Client: What is the target, and where is the site?

Consultant: It is a cupin type-2 domain-containing protein from Roseibacillus. The site spans strands and loops, mixing small hydrophobic side chains with charged ones.

Client: The target sequence is: MKISPADAPWSEVSHNVAIRKQVFVSNGEVPNITQFARSVFAPGQVAPGHSHEDMWEVFLVTSGVLTVEVDGAVHRLEAGASITLAPKEVHELRNEGPEELHLTYFGILSSD

My starting antibody Fv, numbered sequentially along each chain, is: VH: QVQLVQSGAEVKKPGSSVKVSCKASGGIFSIYIYSWVRQAPGQGLEWMGWIVPFSGRTHYAQKFQGRVTITADESTSTAYMELSSLRSEDTAVYYCARGRLLLKYWGQGTLVTVSS VL: DIQMTQSPSSLSASVGDRVTITCRASQGIYSGLNWYQQKPGKAPKLLIYDASYLQSGVPSRFSGSGSGTDFTLTISSLQPEDFATYYCQQFYSESLTFGQGTKVEIK

Structure prediction before any mutation:
């Protein structure tokens, strides 16, 4: 059993070091989980377009509105909605709203 | 199937404007981003701007800021690029493409010739 | 804007040759780069996306590598249908930019 405290250390999001995250489960602590974390995007912040070779990512919007661009399309997700991103899908995450965007997410290795 | 079909070739005089159309099929038009890219004869590719039809949000290359207007008409599934104050160096093939992060689907191109 | 500089601007090669084309970004762009092939009179065709992944239907003789500022497109054994112009393009910023192109000609 592991308890991760609400005051876990903040670290930087790859592709935009101004975006902060709290990692509750680090890579490898749970088999195939690359991390389980939350992140906070200030208004106007962007995690620029990128992909992951061998990882699925699942994002849950906990507050605010997530704008996600993937496969040429733009989707807007309100609190309570989720998106699953497959390996090698190029995606960009944006906070285009006036309030903080809060995401909870995990990555899982594709086992093949 | 994704298709982007552009309007036909045009010949324009310096100082005039041109509006090129790009009719999209093969998806919900309003949720996709559309980019415009031009290529002068014998030259490289030059990105001009993009639009998100749902919100109308646009972003233009600095070089074309003030001369280019990109619009979209959801009812006809058509994106438009208008370039004003034409000069001879604006002679090029103008392409539309679907996307921004990667440009997988392209229109056939529209030749615009600017001559006196 | 992020400037993309390709090298060389042109090259001549024979069928079967290994061809290497480089692209340099004016600032770090992580893996935010695509490669396109264009033949005369045709629209560009996406080859490699996000620096290293092959687009569907692209032959495995094409490969991409690099991150940060320096990127490479490699054709391991040049084929007759590969004589074309190749462009890199960054997507890291909202303002897309293309490299100036590299023309690959038959020797």
């Amino acid at each position: 059993m592991k308890i991760s405290p609400a005051d876990a250390p903040w670290s930087e999001v790859s592709h935009n070091v101004a975006i902060r995250k709290q990692v509750f489960v680090s890579n490898g602590e749970v088999p195939n989980i690359t991390q389980f974390a939350r992140s906070v995007f200030a208004p106007g912040q962007v995690a620029p377009g990128h992909s992951h070779e061998d990882m699925w990512e699942v994002f849950l919007v906990t507050s605010g509105v997530l704008t996600v661009e993937v496969d040429g399309a733009v989707h807007r997700l309100e609190a309570g909605a989720s998106i699953t991103l497959a390996p090698k899908e190029v995606h960009e995450l944006r906070n285009e709203g006036p309030e903080e965007l809060h995401l909870t997410y995990f990555g899982i290795l594709s086992s093949d | 199937q994704v298709q982007l079909v552009q309007s036909g070739a045009e010949v324009k005089k310096p100082g005039s404007s041109v509006k090129v159309s790009c009719k999209a099929s093969g998806g919900i038009f309003s949720i996709y981003i559309y980019s415009w890219v031009r290529q002068a004869p014998g030259q490289g590719l030059e990105w001009m701007g993009w639009i998100v039809p749902f919100s109308g949000r646009t972003h233009y290359a600095q070089k074309f800021q003030g001369r280019v207007t990109i619009t979209a008409d959801e009812s006809t599934s058509t994106a438009y690029m208008e370039l004003s104050s034409l000069r001879s160096e604006d002679t090029a093939v103008y392409y539309c493409a679907r996307g921004r992060l990667l440009l997988k689907y392209w229109g056939q191109g529209t030749l615009v010739t600017v001559s006196s | 804007d992020i400037q993309m500089t390709q090298s060389p601007s042109s090259l001549s090669a024979s069928v079967g040759d290994r061809v290497t084309i480089t692209c340099r970004a004016s600032q770090g762009i992580y893996s935010g780069l695509n490669w396109y092939q264009q033949k005369p009179g045709k629209a560009p065709k996406l080859l490699i996306y996000d620096a290293s992944y092959l687009q569907s239907g692209v032959p495995s003789r094409f490969s991409g590598s690099g991150s940060g500022t320096d990127f490479t497109l490699t054709i391991s054994s040049l084929q007759p249908e590969d004589f074309a112009t190749y462009y890199c393009q960054q997507f890291y910023s909202e303002s897309l930019t293309f490299g100036q192109g590299t023309k690959v000609e038959i020797k």

Consultant: All structures and binding effects here come from computation rather than measurement.

Client: What does heavy-chain I31T do?

Consultant: Ile31 rests against target Ala73 and shares a backbone hydrogen bond with target Val74. The mutant ranks worse than the start. Threonine keeps the bond but loses Ala73, and heavy-chain Val52 loses Val74, suggesting that hydrophobic packing matters here.

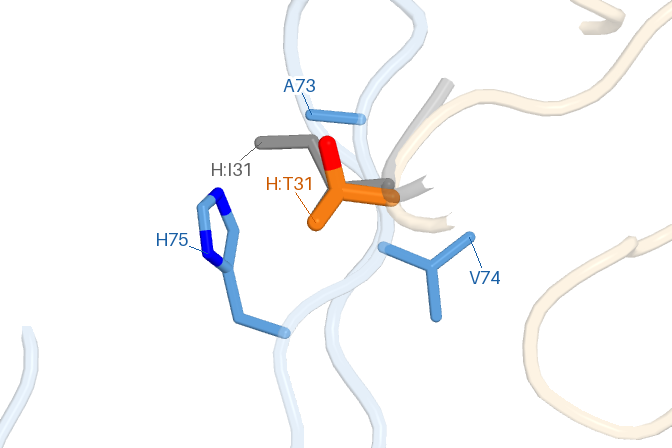
Heavy-chain I31T, with the old side chain gray, the new one orange, and target Ala73, Val74 and His75 blue. Dashes in these pictures mark polar contacts in a single prediction; a bond that most other predictions lack is treated as absent in the text.

Client: And heavy-chain Y32D?

Consultant: Tyr32 covers target Gly72 and Ala73. The mutation is predicted to impair binding severely. No reliable pose emerges; plausibly, aspartate sacrifices the ring's packing and is repelled by target Asp71.

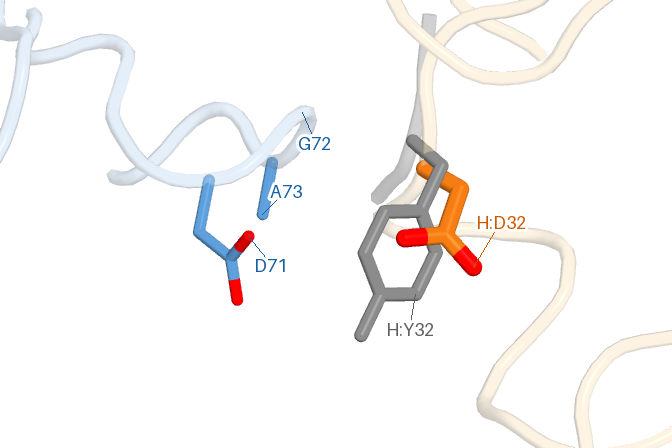
Heavy-chain Y32D, overlaid on the earlier pose, with target Asp71, Gly72 and Ala73.

Client: What about heavy-chain F54V?

Consultant: Phe54, in CDR-H2, only grazes target Arg76. This mutant ranks better and becomes the current lead. Valine makes no lasting contact, and light-chain Tyr30 loses target His15, so the contacts do not explain the gain.

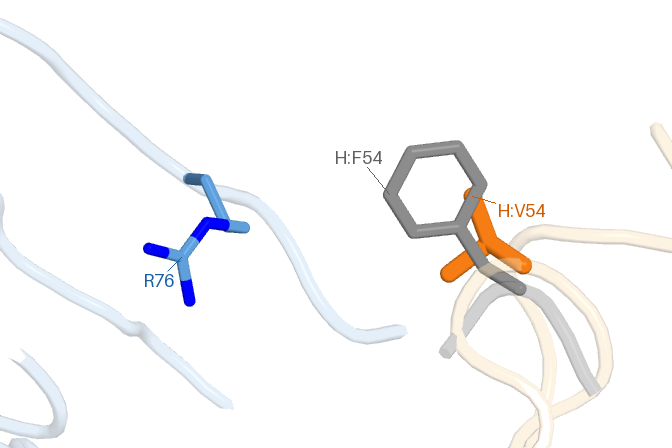
Heavy-chain F54V beside target Arg76.

Client: How does heavy-chain I33A fare?

Consultant: Ile33, in CDR-H1, touches target Glu69 and Val74 and bonds backbone to backbone with Gly72. The mutant underperforms in silico. Alanine retains only the bond. The lost packing apparently outweighs new contacts from heavy-chain Leu101 to target Glu92 and light-chain Tyr30 to target Ser14.

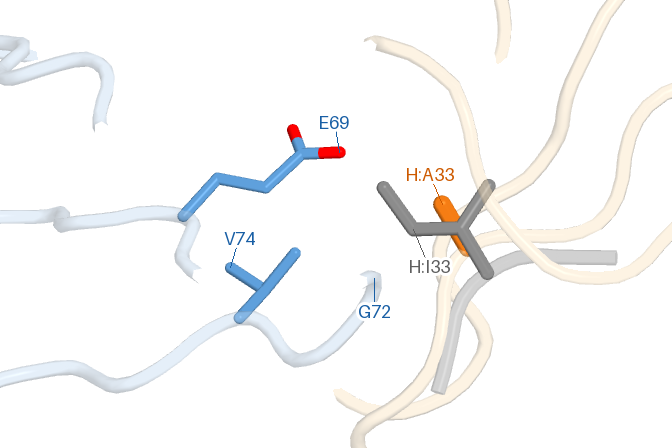
Heavy-chain I33A with target Glu69, Gly72 and Val74.

Client: And heavy-chain I33Q, replacing that same isoleucine against target Glu69 and Val74?

Consultant: It ranks worse than the current lead. Glutamine keeps the Gly72 bond and Val74 contact but loses Glu69, while light-chain Tyr30 gains target Ser14 and His15. A flexible polar side chain may fit less snugly than a branched hydrophobic one.

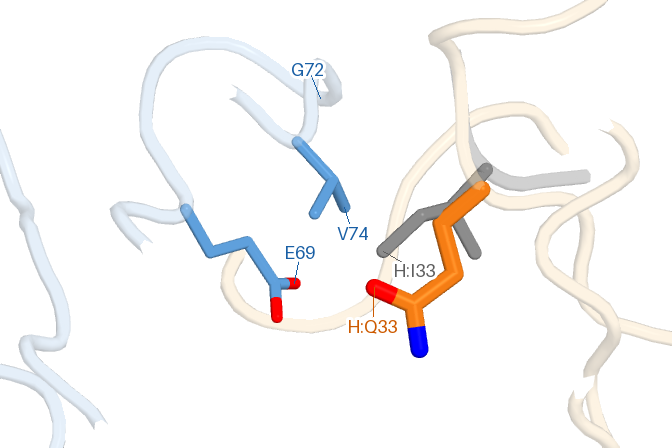
Heavy-chain I33Q with target Glu69, Gly72 and Val74.

Client: What happens with light-chain Y53H?

Consultant: Tyr53, in CDR-L2, lies against target Glu53 and Lys88. The mutation is predicted to improve binding and joins the current lead. Histidine keeps both contacts and hydrogen-bonds to target Ser51 and Glu53, while light-chain Tyr30 regains target His15. A smaller polar group probably suits these loops.

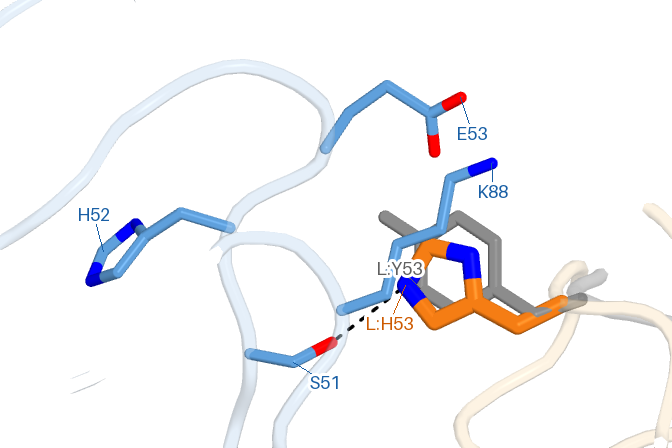
Light-chain Y53H among target Ser51, His52, Glu53 and Lys88.

Client: Does light-chain Y92R change anything?

Consultant: Tyr92, in CDR-L3, leans on target Pro48. The mutant ranks about the same, so the current lead stays. Arginine also reaches Pro48, suggesting that a ring is unnecessary, though light-chain Tyr30 loses target His15.

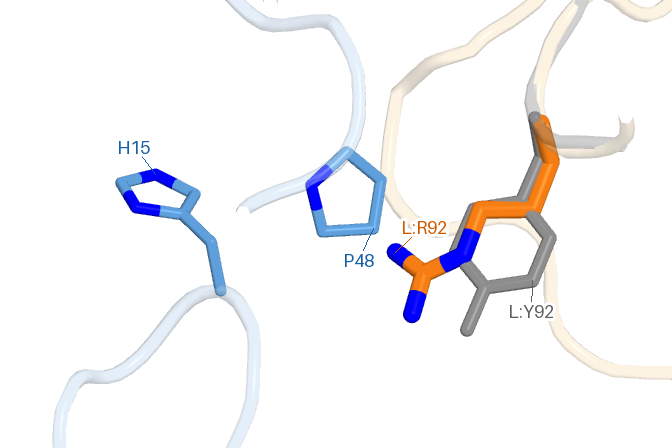
Light-chain Y92R with target His15 and Pro48.

Client: And heavy-chain L102M?

Consultant: Leu102, in CDR-H3, touches target Val90. Predicted binding is essentially unchanged, and leucine stays. Methionine makes the same contact, as seems reasonable for a similarly sized hydrophobic residue.

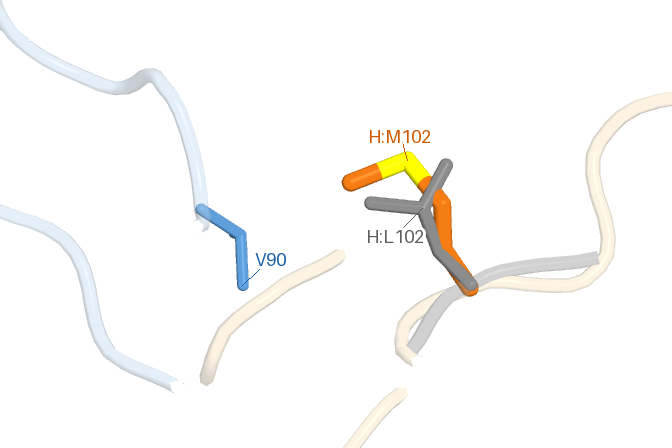
Heavy-chain L102M beside target Val90.

Client: What about combining heavy-chain R100K and L101H with light-chain Y49L?

Consultant: Arg100 forms salt bridges with target Glu69 and Glu92, near the like-charged Arg94. Leu101 nestles among target Gly49, Glu69, Val90 and His91. Framework Tyr49 touches target Val90 and bonds to the backbone of Lys88. Together, the mutations are predicted to destabilize the complex greatly, leaving no dependable pose. Altered salt bridges, a polar ring replacing leucine, or the missing hydroxyl could each contribute; none can be singled out.

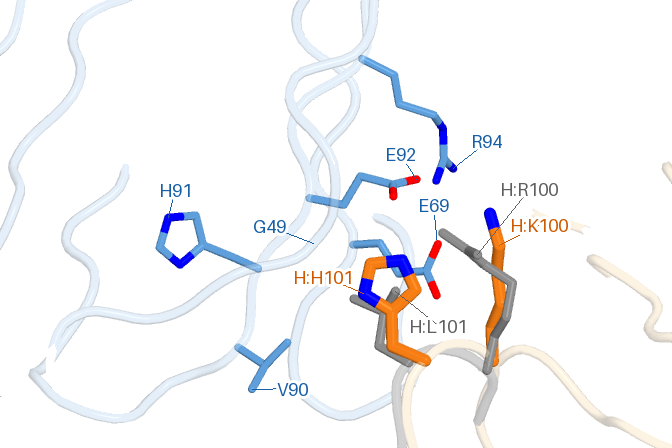
Heavy-chain R100K and L101H, overlaid on the earlier pose, with target Gly49, Glu69, Val90, His91, Glu92 and Arg94.

Client: How about light-chain F91L?

Consultant: Phe91, in CDR-L3, sits against target Gly49 and Val90. This mutant ranks far worse. Its placement is uncertain, but leucine may be unable to replace a flat ring over the glycine's exposed backbone.

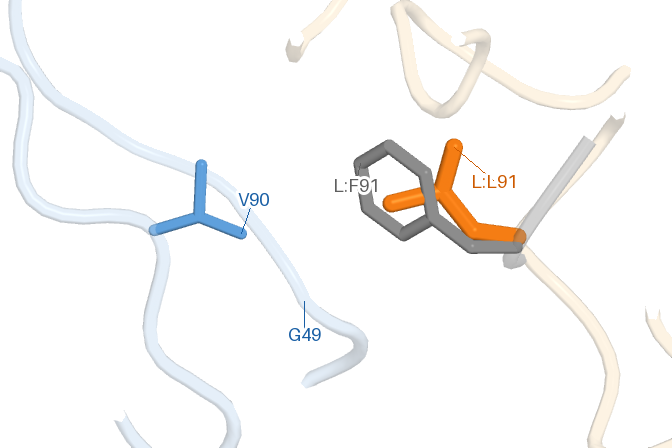
Light-chain F91L, overlaid on the earlier pose, with target Gly49 and Val90.

Client: What does light-chain D50G do?

Consultant: Asp50, in CDR-L2, hydrogen-bonds to the backbone and side chain of target Ser51 and touches Val90. The mutation is predicted to impair binding. Glycine merely brushes Val90. Losing the Ser51 bonds is the likely cost, although light-chain Tyr30 gains a bond to target Ser14.

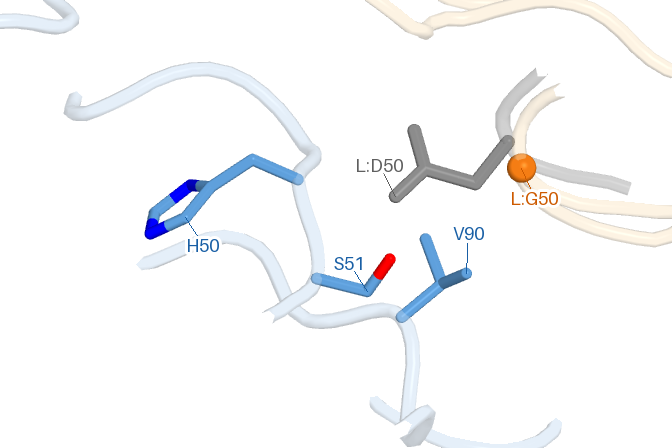
Light-chain D50G with target His50, Ser51 and Val90.

Client: And heavy-chain I33V together with light-chain G32A and Y92R?

Consultant: Ile33 contacts target Glu69, Gly72 and Val74, Gly32 has no steady partner, and Tyr92 meets target Pro48. The combination outperforms the current lead in silico and replaces it. Val33 keeps only the Gly72 backbone bond, Ala32 grazes target Gly49, and Arg92 holds Pro48. These contacts do not clearly explain the gain. Y92R was neutral alone, and neither other mutation appears separately, so the credit remains unassigned.

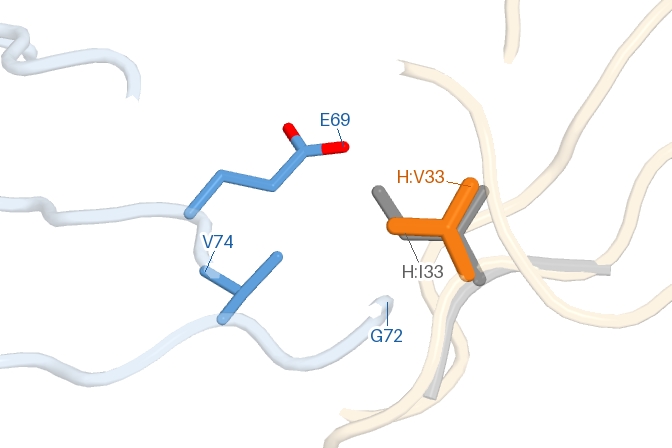
Heavy-chain I33V with target Glu69, Gly72 and Val74.

Client: What about light-chain D50K, replacing the aspartate that contacts target Ser51 and Val90?

Consultant: It underperforms heavily in silico. Lysine touches target His50 and keeps the bond to Ser51's backbone, but loses its side chain and Val90. Light-chain His53 also loses target Lys88. A long, positive side chain may disturb this patch.

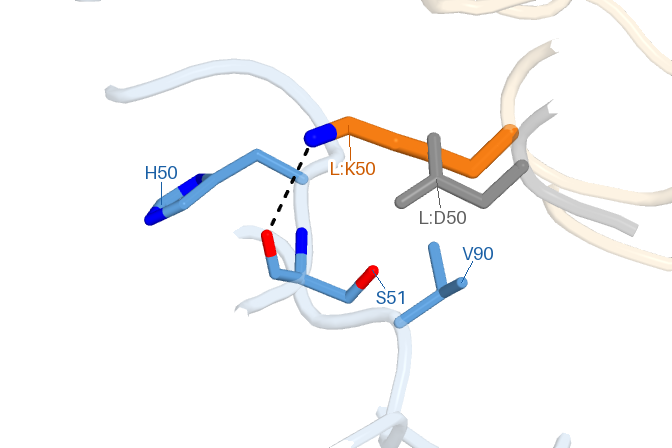
Light-chain D50K with target His50, Ser51 and Val90.

Client: How does light-chain H53Q compare?

Consultant: His53 bonds to target Ser51 and Glu53 and rests against Glu53 and Lys88. The mutant ranks about level, so histidine stays. Glutamine keeps the Glu53 bond and Lys88 contact, suggesting that this position's Ser51 bond is dispensable.

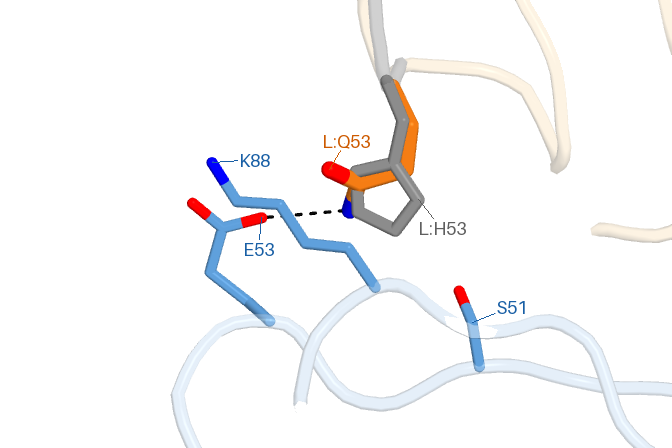
Light-chain H53Q with target Ser51, Glu53 and Lys88.

Client: And heavy-chain R57Y?

Consultant: Arg57, in CDR-H2, forms a salt bridge with target Glu96, close to target Arg94. The mutation is predicted to destabilize the complex. Tyrosine finds no steady partner, so the bridge probably outweighs any repulsion between the arginines.

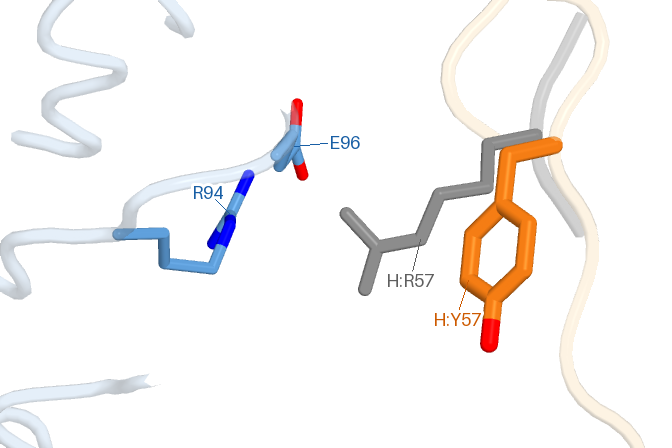
Heavy-chain R57Y with target Arg94 and Glu96.

Client: What happens with heavy-chain I31Y?

Consultant: Ile31 still touches target Ala73 and bonds to the backbone of Val74. The mutant ranks far worse. Like threonine, tyrosine keeps the bond but loses Ala73, suggesting that bulk cannot substitute for isoleucine's shape.

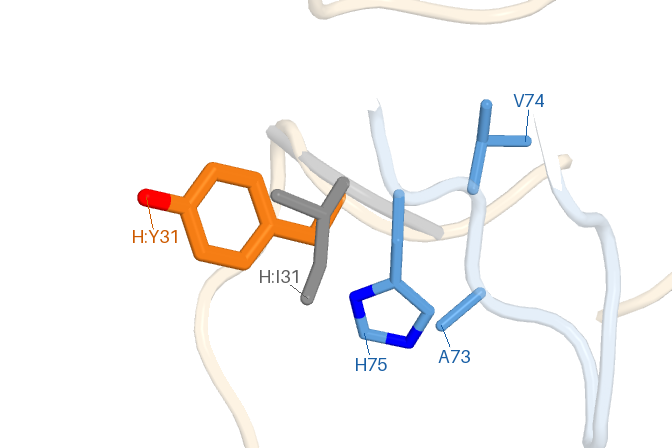
Heavy-chain I31Y with target Ala73, Val74 and His75.

Client: And light-chain D50Y, where aspartate bonds to target Ser51 and touches Val90?

Consultant: Predicted binding hardly changes, and aspartate stays. Tyrosine lies against target His50, Ser51 and Val90, so broader packing seems to compensate for the lost hydrogen bonds.

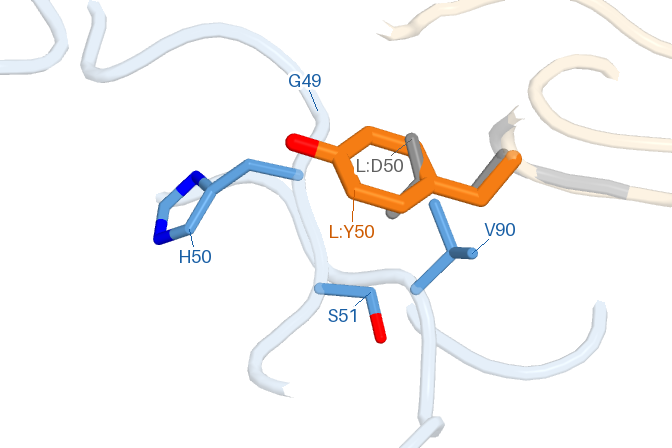
Light-chain D50Y with target Gly49, His50, Ser51 and Val90.

Client: Which design ranks best overall?

Consultant: The one carrying heavy-chain I33V and F54V with light-chain G32A, Y53H and Y92R. It ranks far better than the start, and its confidently predicted interface also includes a salt bridge from heavy-chain Lys104 to target Asp71.

Its sequence is: VH: QVQLVQSGAEVKKPGSSVKVSCKASGGIFSIYVYSWVRQAPGQGLEWMGWIVPVSGRTHYAQKFQGRVTITADESTSTAYMELSSLRSEDTAVYYCARGRLLLKYWGQGTLVTVSS VL: DIQMTQSPSSLSASVGDRVTITCRASQGIYSALNWYQQKPGKAPKLLIYDASHLQSGVPSRFSGSGSGTDFTLTISSLQPEDFATYYCQQFRSESLTFGQGTKVEIK

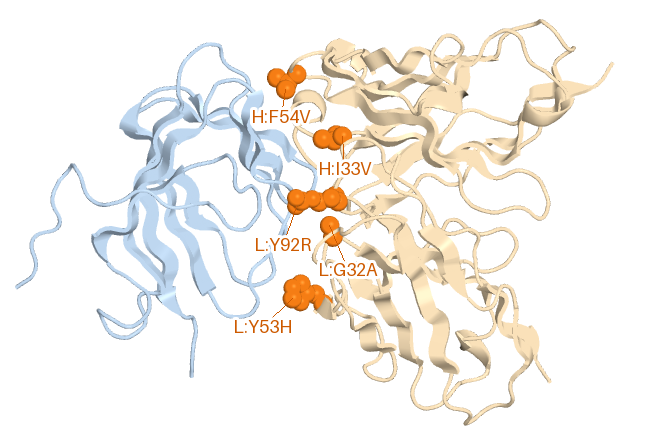
The whole final complex, with the target pale blue, the binder pale orange, and side chains differing from the start as orange spheres.

Client: So what does this target want from a binder?

Consultant: Along target Gly72 to Val74, the predictions favor backbone pairing with CDR-H1, supported by heavy-chain Ile31, aromatic Tyr32 and a branched hydrophobic residue at 33. Around target Gly49 and Val90, they favor a hydrophobic cluster: light-chain Phe91 and Tyr49, heavy-chain Leu101, and leucine or methionine at heavy-chain 102. Heavy-chain Arg57 and Arg100 pair with target glutamates, though the evidence for Arg100, Leu101 and Tyr49 rests on contacts and a combined mutant. Near target Ser51 and Glu53, the light chain does best with aspartate or tyrosine at 50 and histidine or glutamine at 53.

In the heavy chain, the predictions disfavor threonine or tyrosine at 31, aspartate at 32, alanine or glutamine at 33 and tyrosine at 57, and they prefer valine to phenylalanine at 54. In the light chain, they argue against glycine or lysine at 50 and leucine at 91.